How does a small protein hold on to a helix whose surface mixes a few nonpolar side chains with long, flexible, positively charged ones? That is the problem at this site on the ribosome hibernation promoting factor of Acinetobacter, where leucine and alanine lie among lysines and arginines.

Target sequence: MHIAIRGHHLAITPAIEEQITEQFSKITQHLDQVCSMQVKLQKDHRLNSRSHKGQDNHHAEVILRVPGKELVAKATADDMYQAIHKISEKLKRQLARQKLTHNQLANKPLHKLVA

Starting minibinder sequence: SNKYEIYMDMAAKMIDVAKKNGLDLKFMEALMDIVFDNDDPSDDEVFDQLMKFVEKNVKNPKALKAMKDIIKDYRKLIKAAN

Computed backbone of the complex, before any changes:
């Protein structure tokens, strides 16, 4: 599967690319159809903080397109690897909700009524 | 597997109890909003909110007990998986 990776004011290092490929390939390997996946990374360079924590100046966004739907996750963190980890966790949560809705709410009520 | 599979399994069992006790789609959607909250709550926050939700919204005592037992069992599962 192809993952389009974009950096805004940030160079995409081999280490960042490897993390994205590893984490998001695991997420999508159990999906029947993926139309596209895009990851956007941005570092905010405008902060003047003197080493205080809580800057959250690294931004990550994933857009996963499947037939009929877009799933979007965004996160910020003190470093880019943590921001990428956060969007992977958020995407897993959204996919689990979608699977539950499909399995429990979309496909069952009519069979129960007939039985 | 990941913790969201465990959460999905818990929610499926609670939805089954809800269906058997005539609880509506709004109940099931609110349950899923708690379990799969986009604001990334801690596991303890999820279980505490879920317990409060069923205590407030499930009136049948047998259904309420069944849902509480599910929540408690899965809370132990998540702790053991961590």
């Amino acid at each position: 599967m192809h993952i389009a990776i974009r950096g805004h004011h940030l160079a995409i290092t081999p280490a960042i690319e490897e993390q994205i490929t590893e984490q998001f390939s695991k997420i999508t390997q159990h999906l029947d159809q993926v139309c596209s996946m895009q990851v956007k990374l941005q570092k905010d360079h405008r902060l003047n903080s003197r080493s205080h924590k809580g800057q959250d100046n690294h931004h990550a966004e994933v857009i996963l397109r499947v037939p009929g739907k877009e799933l979007v996750a965004k996160a910020t963190a003190d470093d880019m690897y943590q921001a990428i980890h956060k969007i992977s966790e958020k995407l897993k949560r959204q996919l689990a909700r979608q699977k539950l809705t499909h399995n429990q709410l979309a496909n069952k009520p009519l069979h129960k009524l007939v039985a | 597997s990941n913790k969201y599979e465990i959460y999905m399994d818990m929610a499926a069992k609670m939805i089954d109890v809800a269906k058997k006790n005539g609880l509506d789609l709004k109940f099931m959607e609110a349950l899923m909003d708690i379990v799969f909250d986009n604001d990334d709550p801690s596991d303890d926050e999820v279980f505490d909110q879920l317990m409060k939700f069923v205590e407030k919204n499930v009136k049948n005592p047998k259904a309420l007990k069944a849902m509480k037992d599910i929540i408690k069992d899965y809370r132990k599962l998540i702790k053991a998986a961590n």

Nothing here is measured in a laboratory: both the structures and the effects of mutations are computed. The binder has 82 residues, and every residue named with a higher number belongs to the target.

At the start, the binder's first helix presents Tyr4, Met8 and Ile15 to the target, its second helix presents Met32 and Asp33, and a loop adds Phe36 and Asp40. Each design is made from the best one so far, called the parent, and compared with it.

Q: A design changes isoleucine 15 to serine and aspartate 33 to tryptophan. Ile15 rests on target Leu100, and Asp33 forms a salt bridge with target Arg97. Is it predicted to bind better or worse than the parent?

A: Far worse, with no reliable binding pose. Losing either the nonpolar contact or the charge pair could be responsible.

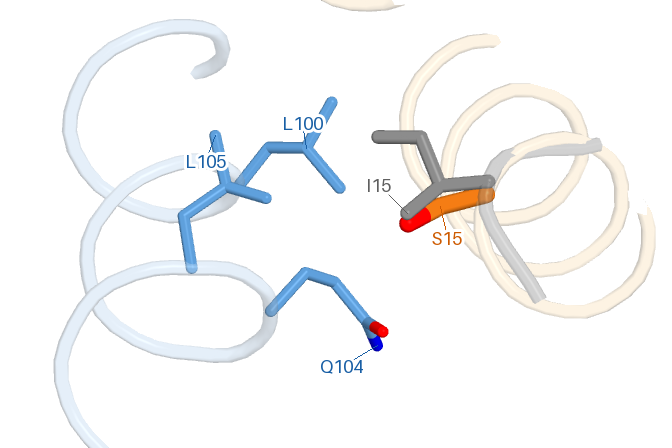
Isoleucine 15 to serine, overlaid on the parent's pose, with the old side chain gray, the new one orange, and target Leu100, Gln104 and Leu105 blue. Throughout, dashed lines are the polar contacts of just the one model drawn; a bond that most other predictions lack is treated as absent in the text.

Q: Met32 lies against target Leu100, while Asp37 in the loop grazes Arg93. What follows from changing methionine 32 to phenylalanine and aspartate 37 to glutamate?

A: Predicted binding becomes much weaker, and the binder's placement is uncertain. A rigid ring may fit poorly where flexible methionine sits, though the mutations are not tested separately.

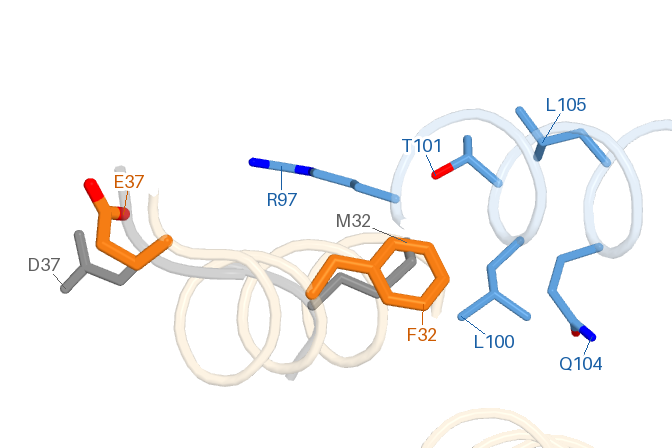
Methionine 32 to phenylalanine and aspartate 37 to glutamate, with target Arg97, Leu100 and Leu105.

Q: Lys19, in the first helix, brushes target Gln104 and Lys108; Phe36 nestles among Arg93, Ala96, Arg97 and Leu100. How do lysine 19 to leucine and phenylalanine 36 to lysine affect affinity?

A: Computed affinity falls sharply, leaving no dependable pose. Lys36 probably suffers both from losing the ring and from bringing positive charge between arginines.

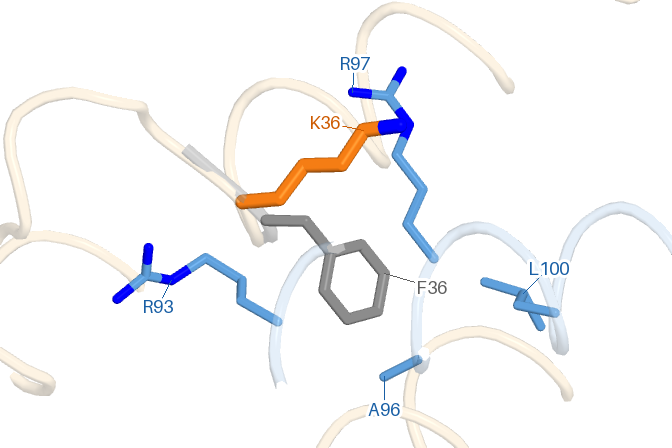
Phenylalanine 36 to lysine, overlaid on the parent's pose, with target Arg93, Ala96, Arg97 and Leu100.

Q: Ala12, in the first helix, lightly meets target Leu100 and Gln104, and Met32 leans on Leu100. True or false: alanine 12 to methionine with methionine 32 to tyrosine costs predicted binding.

A: True, a great deal, and no convincing complex forms. This again suggests that a ring is unwelcome at position 32, although Met12 may contribute.

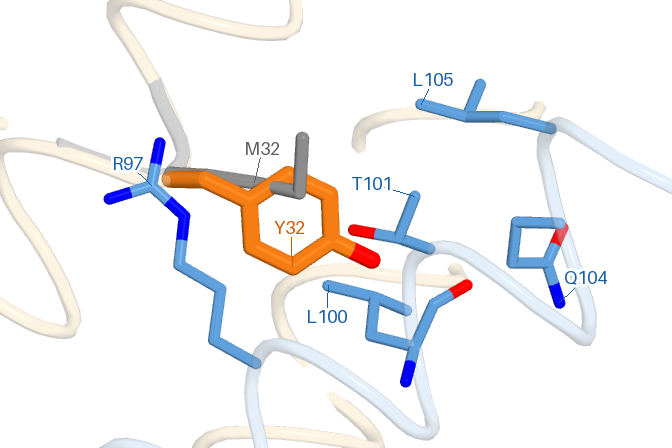
Methionine 32 to tyrosine, overlaid on the parent's pose, with target Arg97, Leu100 and Leu105.

Q: Lys19 skims target Gln104 and Lys108, as Asp37 does Arg93. Does changing lysine 19 to arginine and aspartate 37 to asparagine gain or lose affinity?

A: Neither; predicted affinity is about the same, and the parent stays. Arg19 hydrogen-bonds to the Gln104 backbone and lies against Leu110, while Asn37 makes a backbone hydrogen bond with Arg93. Repulsion between Arg19 and nearby Lys108 may offset these additions.

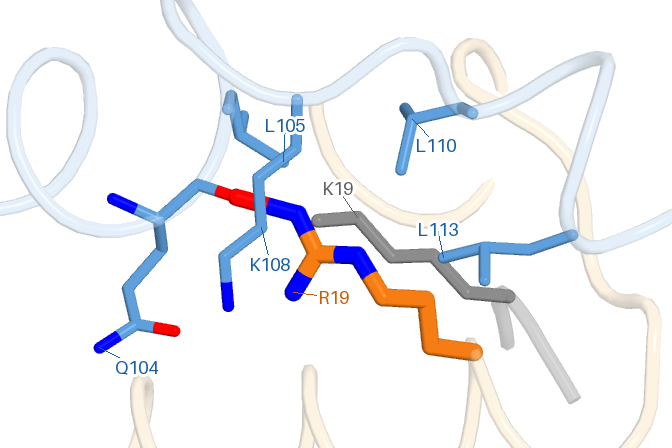
Lysine 19 to arginine, with target Gln104, Lys108 and Leu110.

Q: Ile15 covers target Leu100, and Lys19 just reaches Gln104 and Lys108. What is the net effect of isoleucine 15 to tyrosine with lysine 19 to glutamate?

A: A large loss in modelled binding, without a trustworthy pose. Glutamate might seem suited to a neighbouring lysine, but tyrosine may be too bulky for the space beside Leu100.

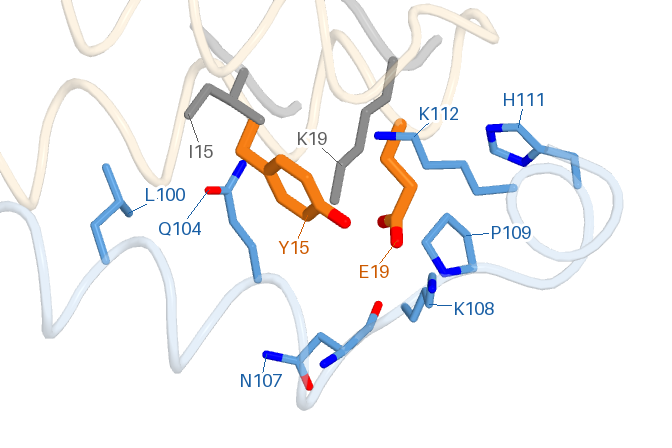
Isoleucine 15 to tyrosine and lysine 19 to glutamate, with target Leu100, Gln104 and Lys108.

Q: In the second helix, Glu29 grazes target Arg97, the salt-bridge partner of Asp33. Is binding better or worse with glutamate 29 to aspartate and aspartate 33 to histidine?

A: Predicted binding is far worse, and the pose is unresolved. Mostly neutral histidine is probably a poor partner for arginine, and the shortened acid at 29 may be unable to stand in.

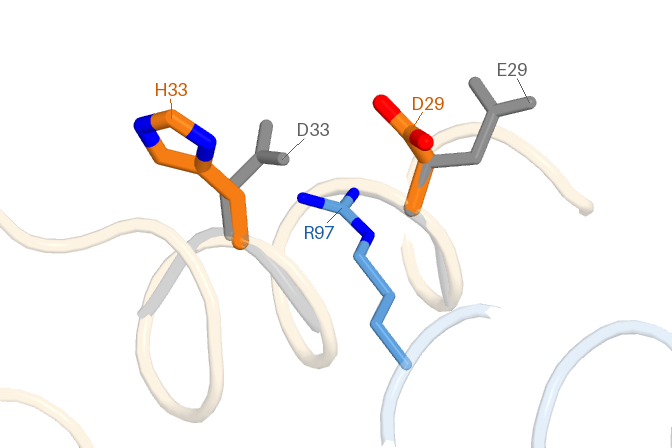
Glutamate 29 to aspartate and aspartate 33 to histidine, overlaid on the parent's pose, with target Arg97.

Q: What happens when glutamate 29 to aspartate accompanies phenylalanine 36 to tyrosine? Glu29 only brushes target Arg97, whereas Phe36 fits against Arg93, Ala96, Arg97 and Leu100.

A: Computed binding becomes much weaker, with no clear placement. The added hydroxyl may be hard to bury there, but an effect of Asp29 cannot be excluded.

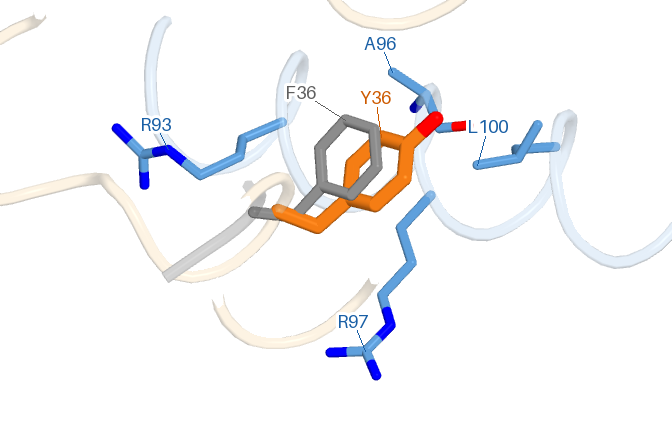
Phenylalanine 36 to tyrosine, overlaid on the parent's pose, with target Arg93, Ala96, Arg97 and Leu100.

Q: Phe36 spans the target patch from Arg93 to Leu100, and Asp40 forms a salt bridge with Arg93. How does affinity respond to phenylalanine 36 to methionine and aspartate 40 to serine?

A: It is predicted to decrease greatly, and no reliable pose emerges. Removing ring and charge together plausibly loosens the loop's hold around Arg93.

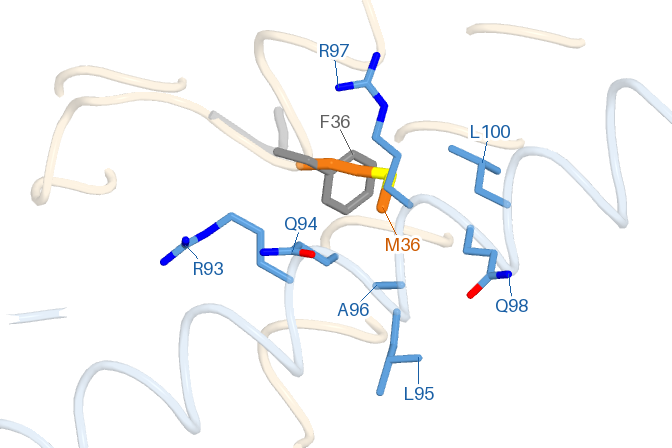
Phenylalanine 36 to methionine, overlaid on the parent's pose, with target Arg93, Arg97 and Leu100.

Q: Met8 lies across target Ala96, Lys99 and Leu100, while Ala12 scarcely reaches Leu100 and Gln104. True or false: methionine 8 to phenylalanine with alanine 12 to phenylalanine costs binding.

A: False; predicted binding is roughly retained, and the parent is kept. Phe8 contacts Lys99 and Leu100 but not Ala96. Phe12 settles against Leu100 and Gln104, making a backbone hydrogen bond with the latter, and Lys19 also hydrogen-bonds to Gln104. There seems to be room for rings here, without clear benefit.

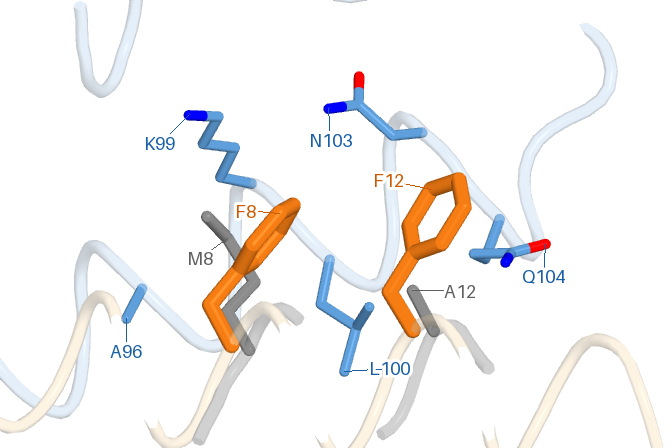
Methionine 8 and alanine 12 each to phenylalanine, with target Ala96, Lys99, Leu100 and Gln104.

Q: Ile15 sits on target Leu100, and Glu29 skims Arg97. Is affinity gained or lost with isoleucine 15 to glutamine and glutamate 29 to aspartate?

A: Much of the predicted affinity is lost, along with any dependable pose. A polar amide probably covers leucine poorly, though Asp29 again clouds the interpretation.

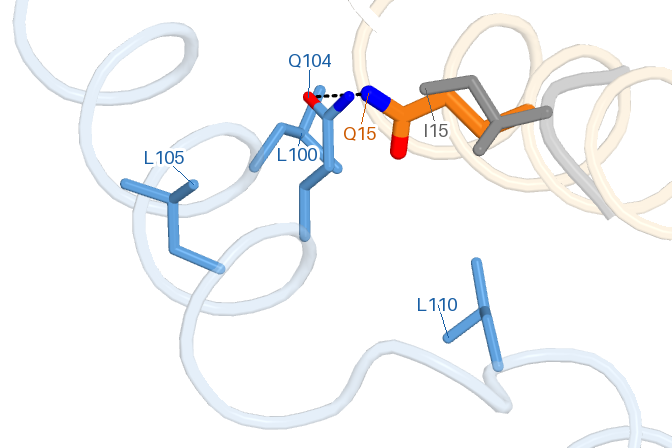
Isoleucine 15 to glutamine, with target Leu100, Gln104 and Leu105.

Q: Tyr4 rests against target Lys92 and Arg93 and hydrogen-bonds to Arg93; Ala12 grazes Leu100 and Gln104. What is the net result of tyrosine 4 to phenylalanine with alanine 12 to isoleucine?

A: A large computed loss of binding, with the complex left uncertain. The hydrogen bond from position 4 may matter, or isoleucine's branch near the backbone may crowd position 12. Size alone seems unlikely, since phenylalanine can be accommodated there.

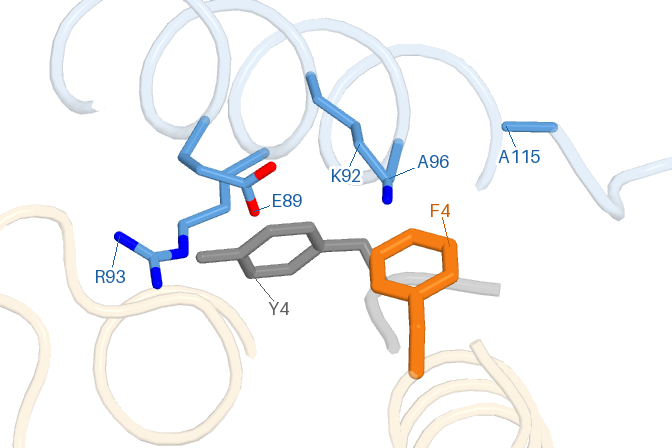
Tyrosine 4 to phenylalanine, with target Glu89, Lys92 and Arg93.

Q: Leu25, in the second helix, has no lasting target contact, while Phe36 occupies the patch from Arg93 to Leu100. Does a design with leucine 25 to valine and phenylalanine 36 to isoleucine bind better or worse?

A: Far worse in the prediction, which yields no convincing pose. Nonpolar character alone may be insufficient at 36, where isoleucine lacks the ring's broad, flat face.

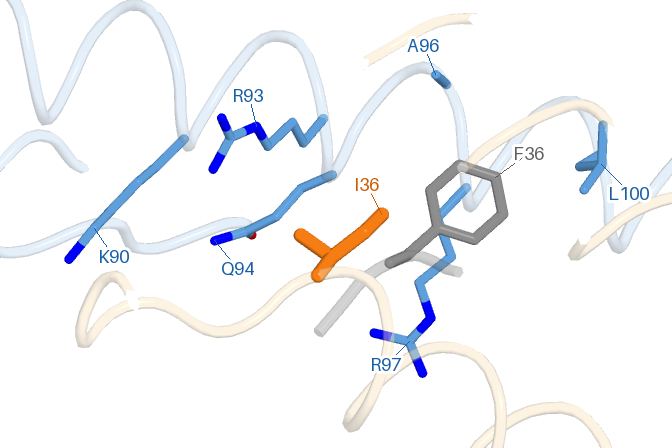
Phenylalanine 36 to isoleucine, with target Arg93, Ala96, Arg97 and Leu100.

Q: Ile15 contacts target Leu100, and Asp33 pairs with Arg97. What consequence do isoleucine 15 to leucine and aspartate 33 to phenylalanine have?

A: Predicted binding becomes weaker, and the binder shifts. Leu15 meets Leu100 and Gln104, but Phe33 finds no stable partner. Met32 and Asp37 now lean on Arg97, and Lys19 hydrogen-bonds to Gln104, while Arg93 loses its hydrogen bond from Tyr4 and its salt bridge with Asp40. The new contacts apparently cannot repay the lost charge pairs.

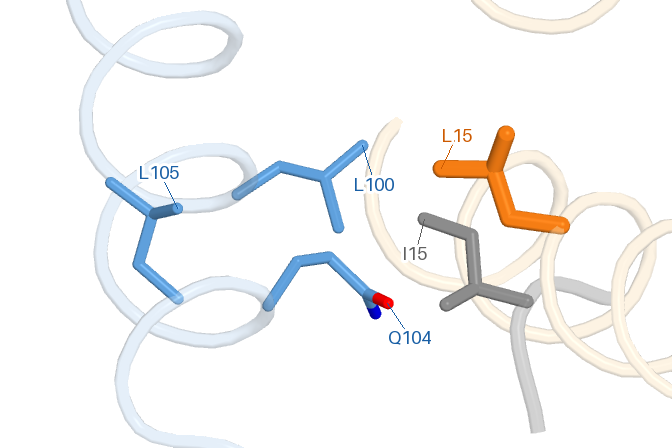
Isoleucine 15 to leucine, with target Leu100, Gln104 and Leu105.

Q: Ala11, in the first helix, brushes target Leu100, which Phe36 contacts along with Arg93, Ala96 and Arg97. How do alanine 11 to valine and phenylalanine 36 to methionine affect affinity?

A: Modelled affinity drops steeply, and the placement is unreliable. Asp40 is intact this time, which points toward the missing ring, although valine could also disturb the helix.

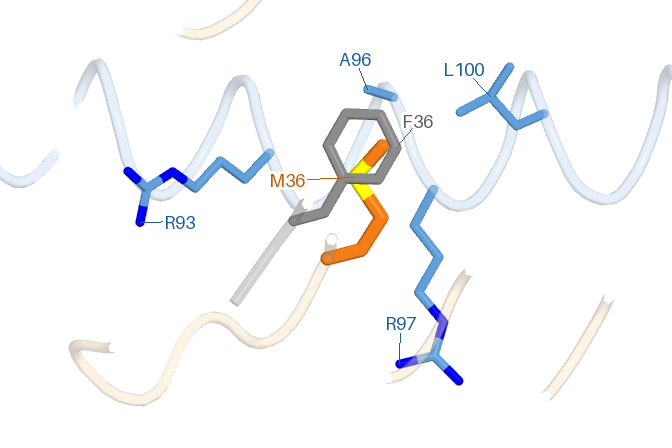
Phenylalanine 36 to methionine, with target Arg93, Ala96, Arg97 and Leu100.

Q: Asp9, in the first helix, makes no consistent target contact, and Glu29 grazes Arg97. True or false: aspartate 9 to isoleucine with glutamate 29 to arginine costs binding.

A: False; predicted binding improves, and this design becomes the parent. Ile9 still lacks a regular partner and Arg29 only skims Arg97, so their contacts do not explain the gain. Binder Met28 now lies against target Leu105, which may reflect a small adjustment of the second helix.

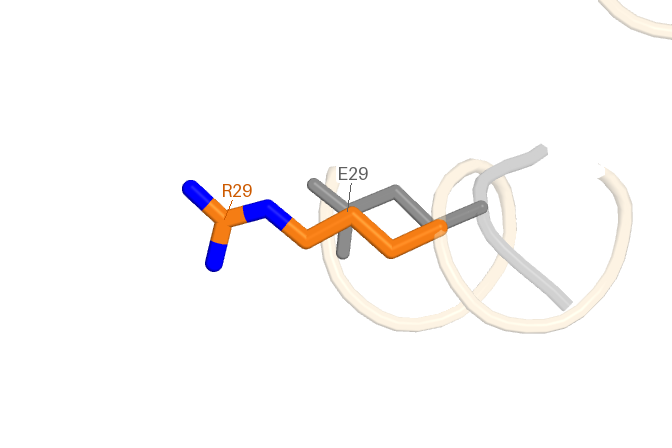
Glutamate 29 to arginine, with no target residue close enough to be drawn.

Q: In this parent, Leu25 rests on target Leu105 and Arg29 brushes Arg97. Does changing leucine 25 to proline and arginine 29 to asparagine gain or lose affinity?

A: Neither; computed affinity is about the same, so the parent stays. Pro25 leaves the target, and Asn29 remains marginal. Met28 loses Leu105 and Lys19 loses a hydrogen bond to the Gln104 backbone, while binder Met8, Ile9 and Lys13 pick up Leu113, Val114 and Leu110, respectively. These exchanges may cancel out.

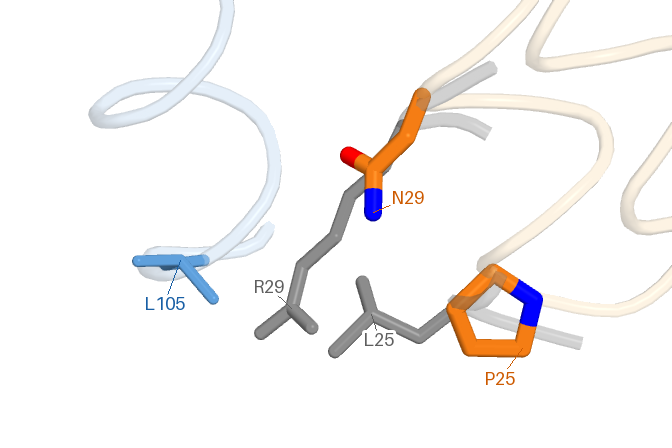
Leucine 25 to proline and arginine 29 to asparagine, with target Leu105.

Q: Tyr4 lies along target Lys92 and Arg93, hydrogen-bonding to the latter, and Met8 now contacts Lys99 and Leu100. What is the net effect of tyrosine 4 to tryptophan with methionine 8 to arginine?

A: A net gain in predicted binding, and both mutations are kept. Trp4 stays against Lys92 and Arg93 and hydrogen-bonds to Glu89, including its backbone. Arg8 stretches over Ala96, Lys99 and Leu100 despite sharing the lysine's charge, and Ala11 settles onto Leu100. Tryptophan's larger ring and NH donor may help, as may arginine's long carbon stem, but neither is tested alone.

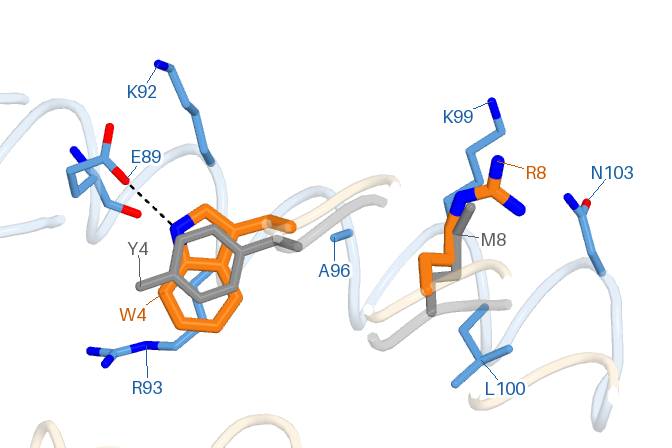
Tyrosine 4 to tryptophan and methionine 8 to arginine, with target Glu89, Lys92, Arg93, Lys99 and Leu100.

The best design overall carries tyrosine 4 to tryptophan, methionine 8 to arginine, aspartate 9 to isoleucine and glutamate 29 to arginine. It is predicted to bind far better than the start, with a confidently modelled interface.

Final sequence: SNKWEIYRIMAAKMIDVAKKNGLDLKFMRALMDIVFDNDDPSDDEVFDQLMKFVEKNVKNPKALKAMKDIIKDYRKLIKAAN

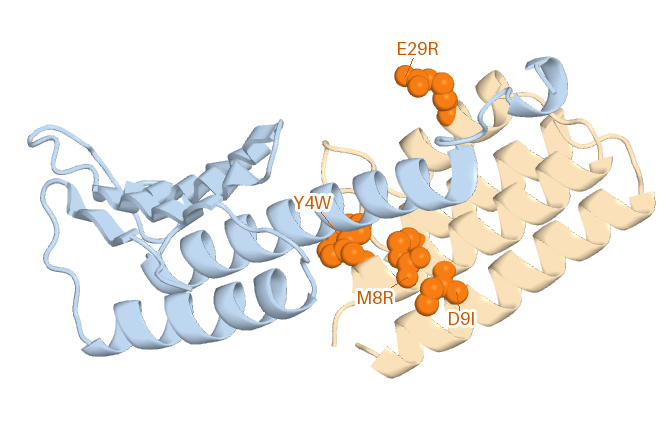
The whole final complex, with the target pale blue, the binder pale orange and side chains that differ from the start as orange spheres.

What, then, does this target want? The predictions favor a nonpolar cover over target Leu100, built from phenylalanine at binder position 36, isoleucine at 15 and flexible methionine at 32, with Leu25 and Met28 extending it to Leu105. Beside that cover they favor acids at 33 and 40, paired with target Arg97 and Arg93. Position 4 appears to suit a ring that can donate a hydrogen bond, while position 8 accepts varied side chains with ample carbon surface.

Because the mutations come in pairs, these preferences are inferences. The predictions argue against replacing Phe36, even with tyrosine, against polar residues at 15 or rings at 32, and against giving up the salt bridges. They do not favor acids everywhere on a binder for this basic helix: the best design sheds Asp9 and Glu29 and keeps the aspartates that pair directly with the target's arginines.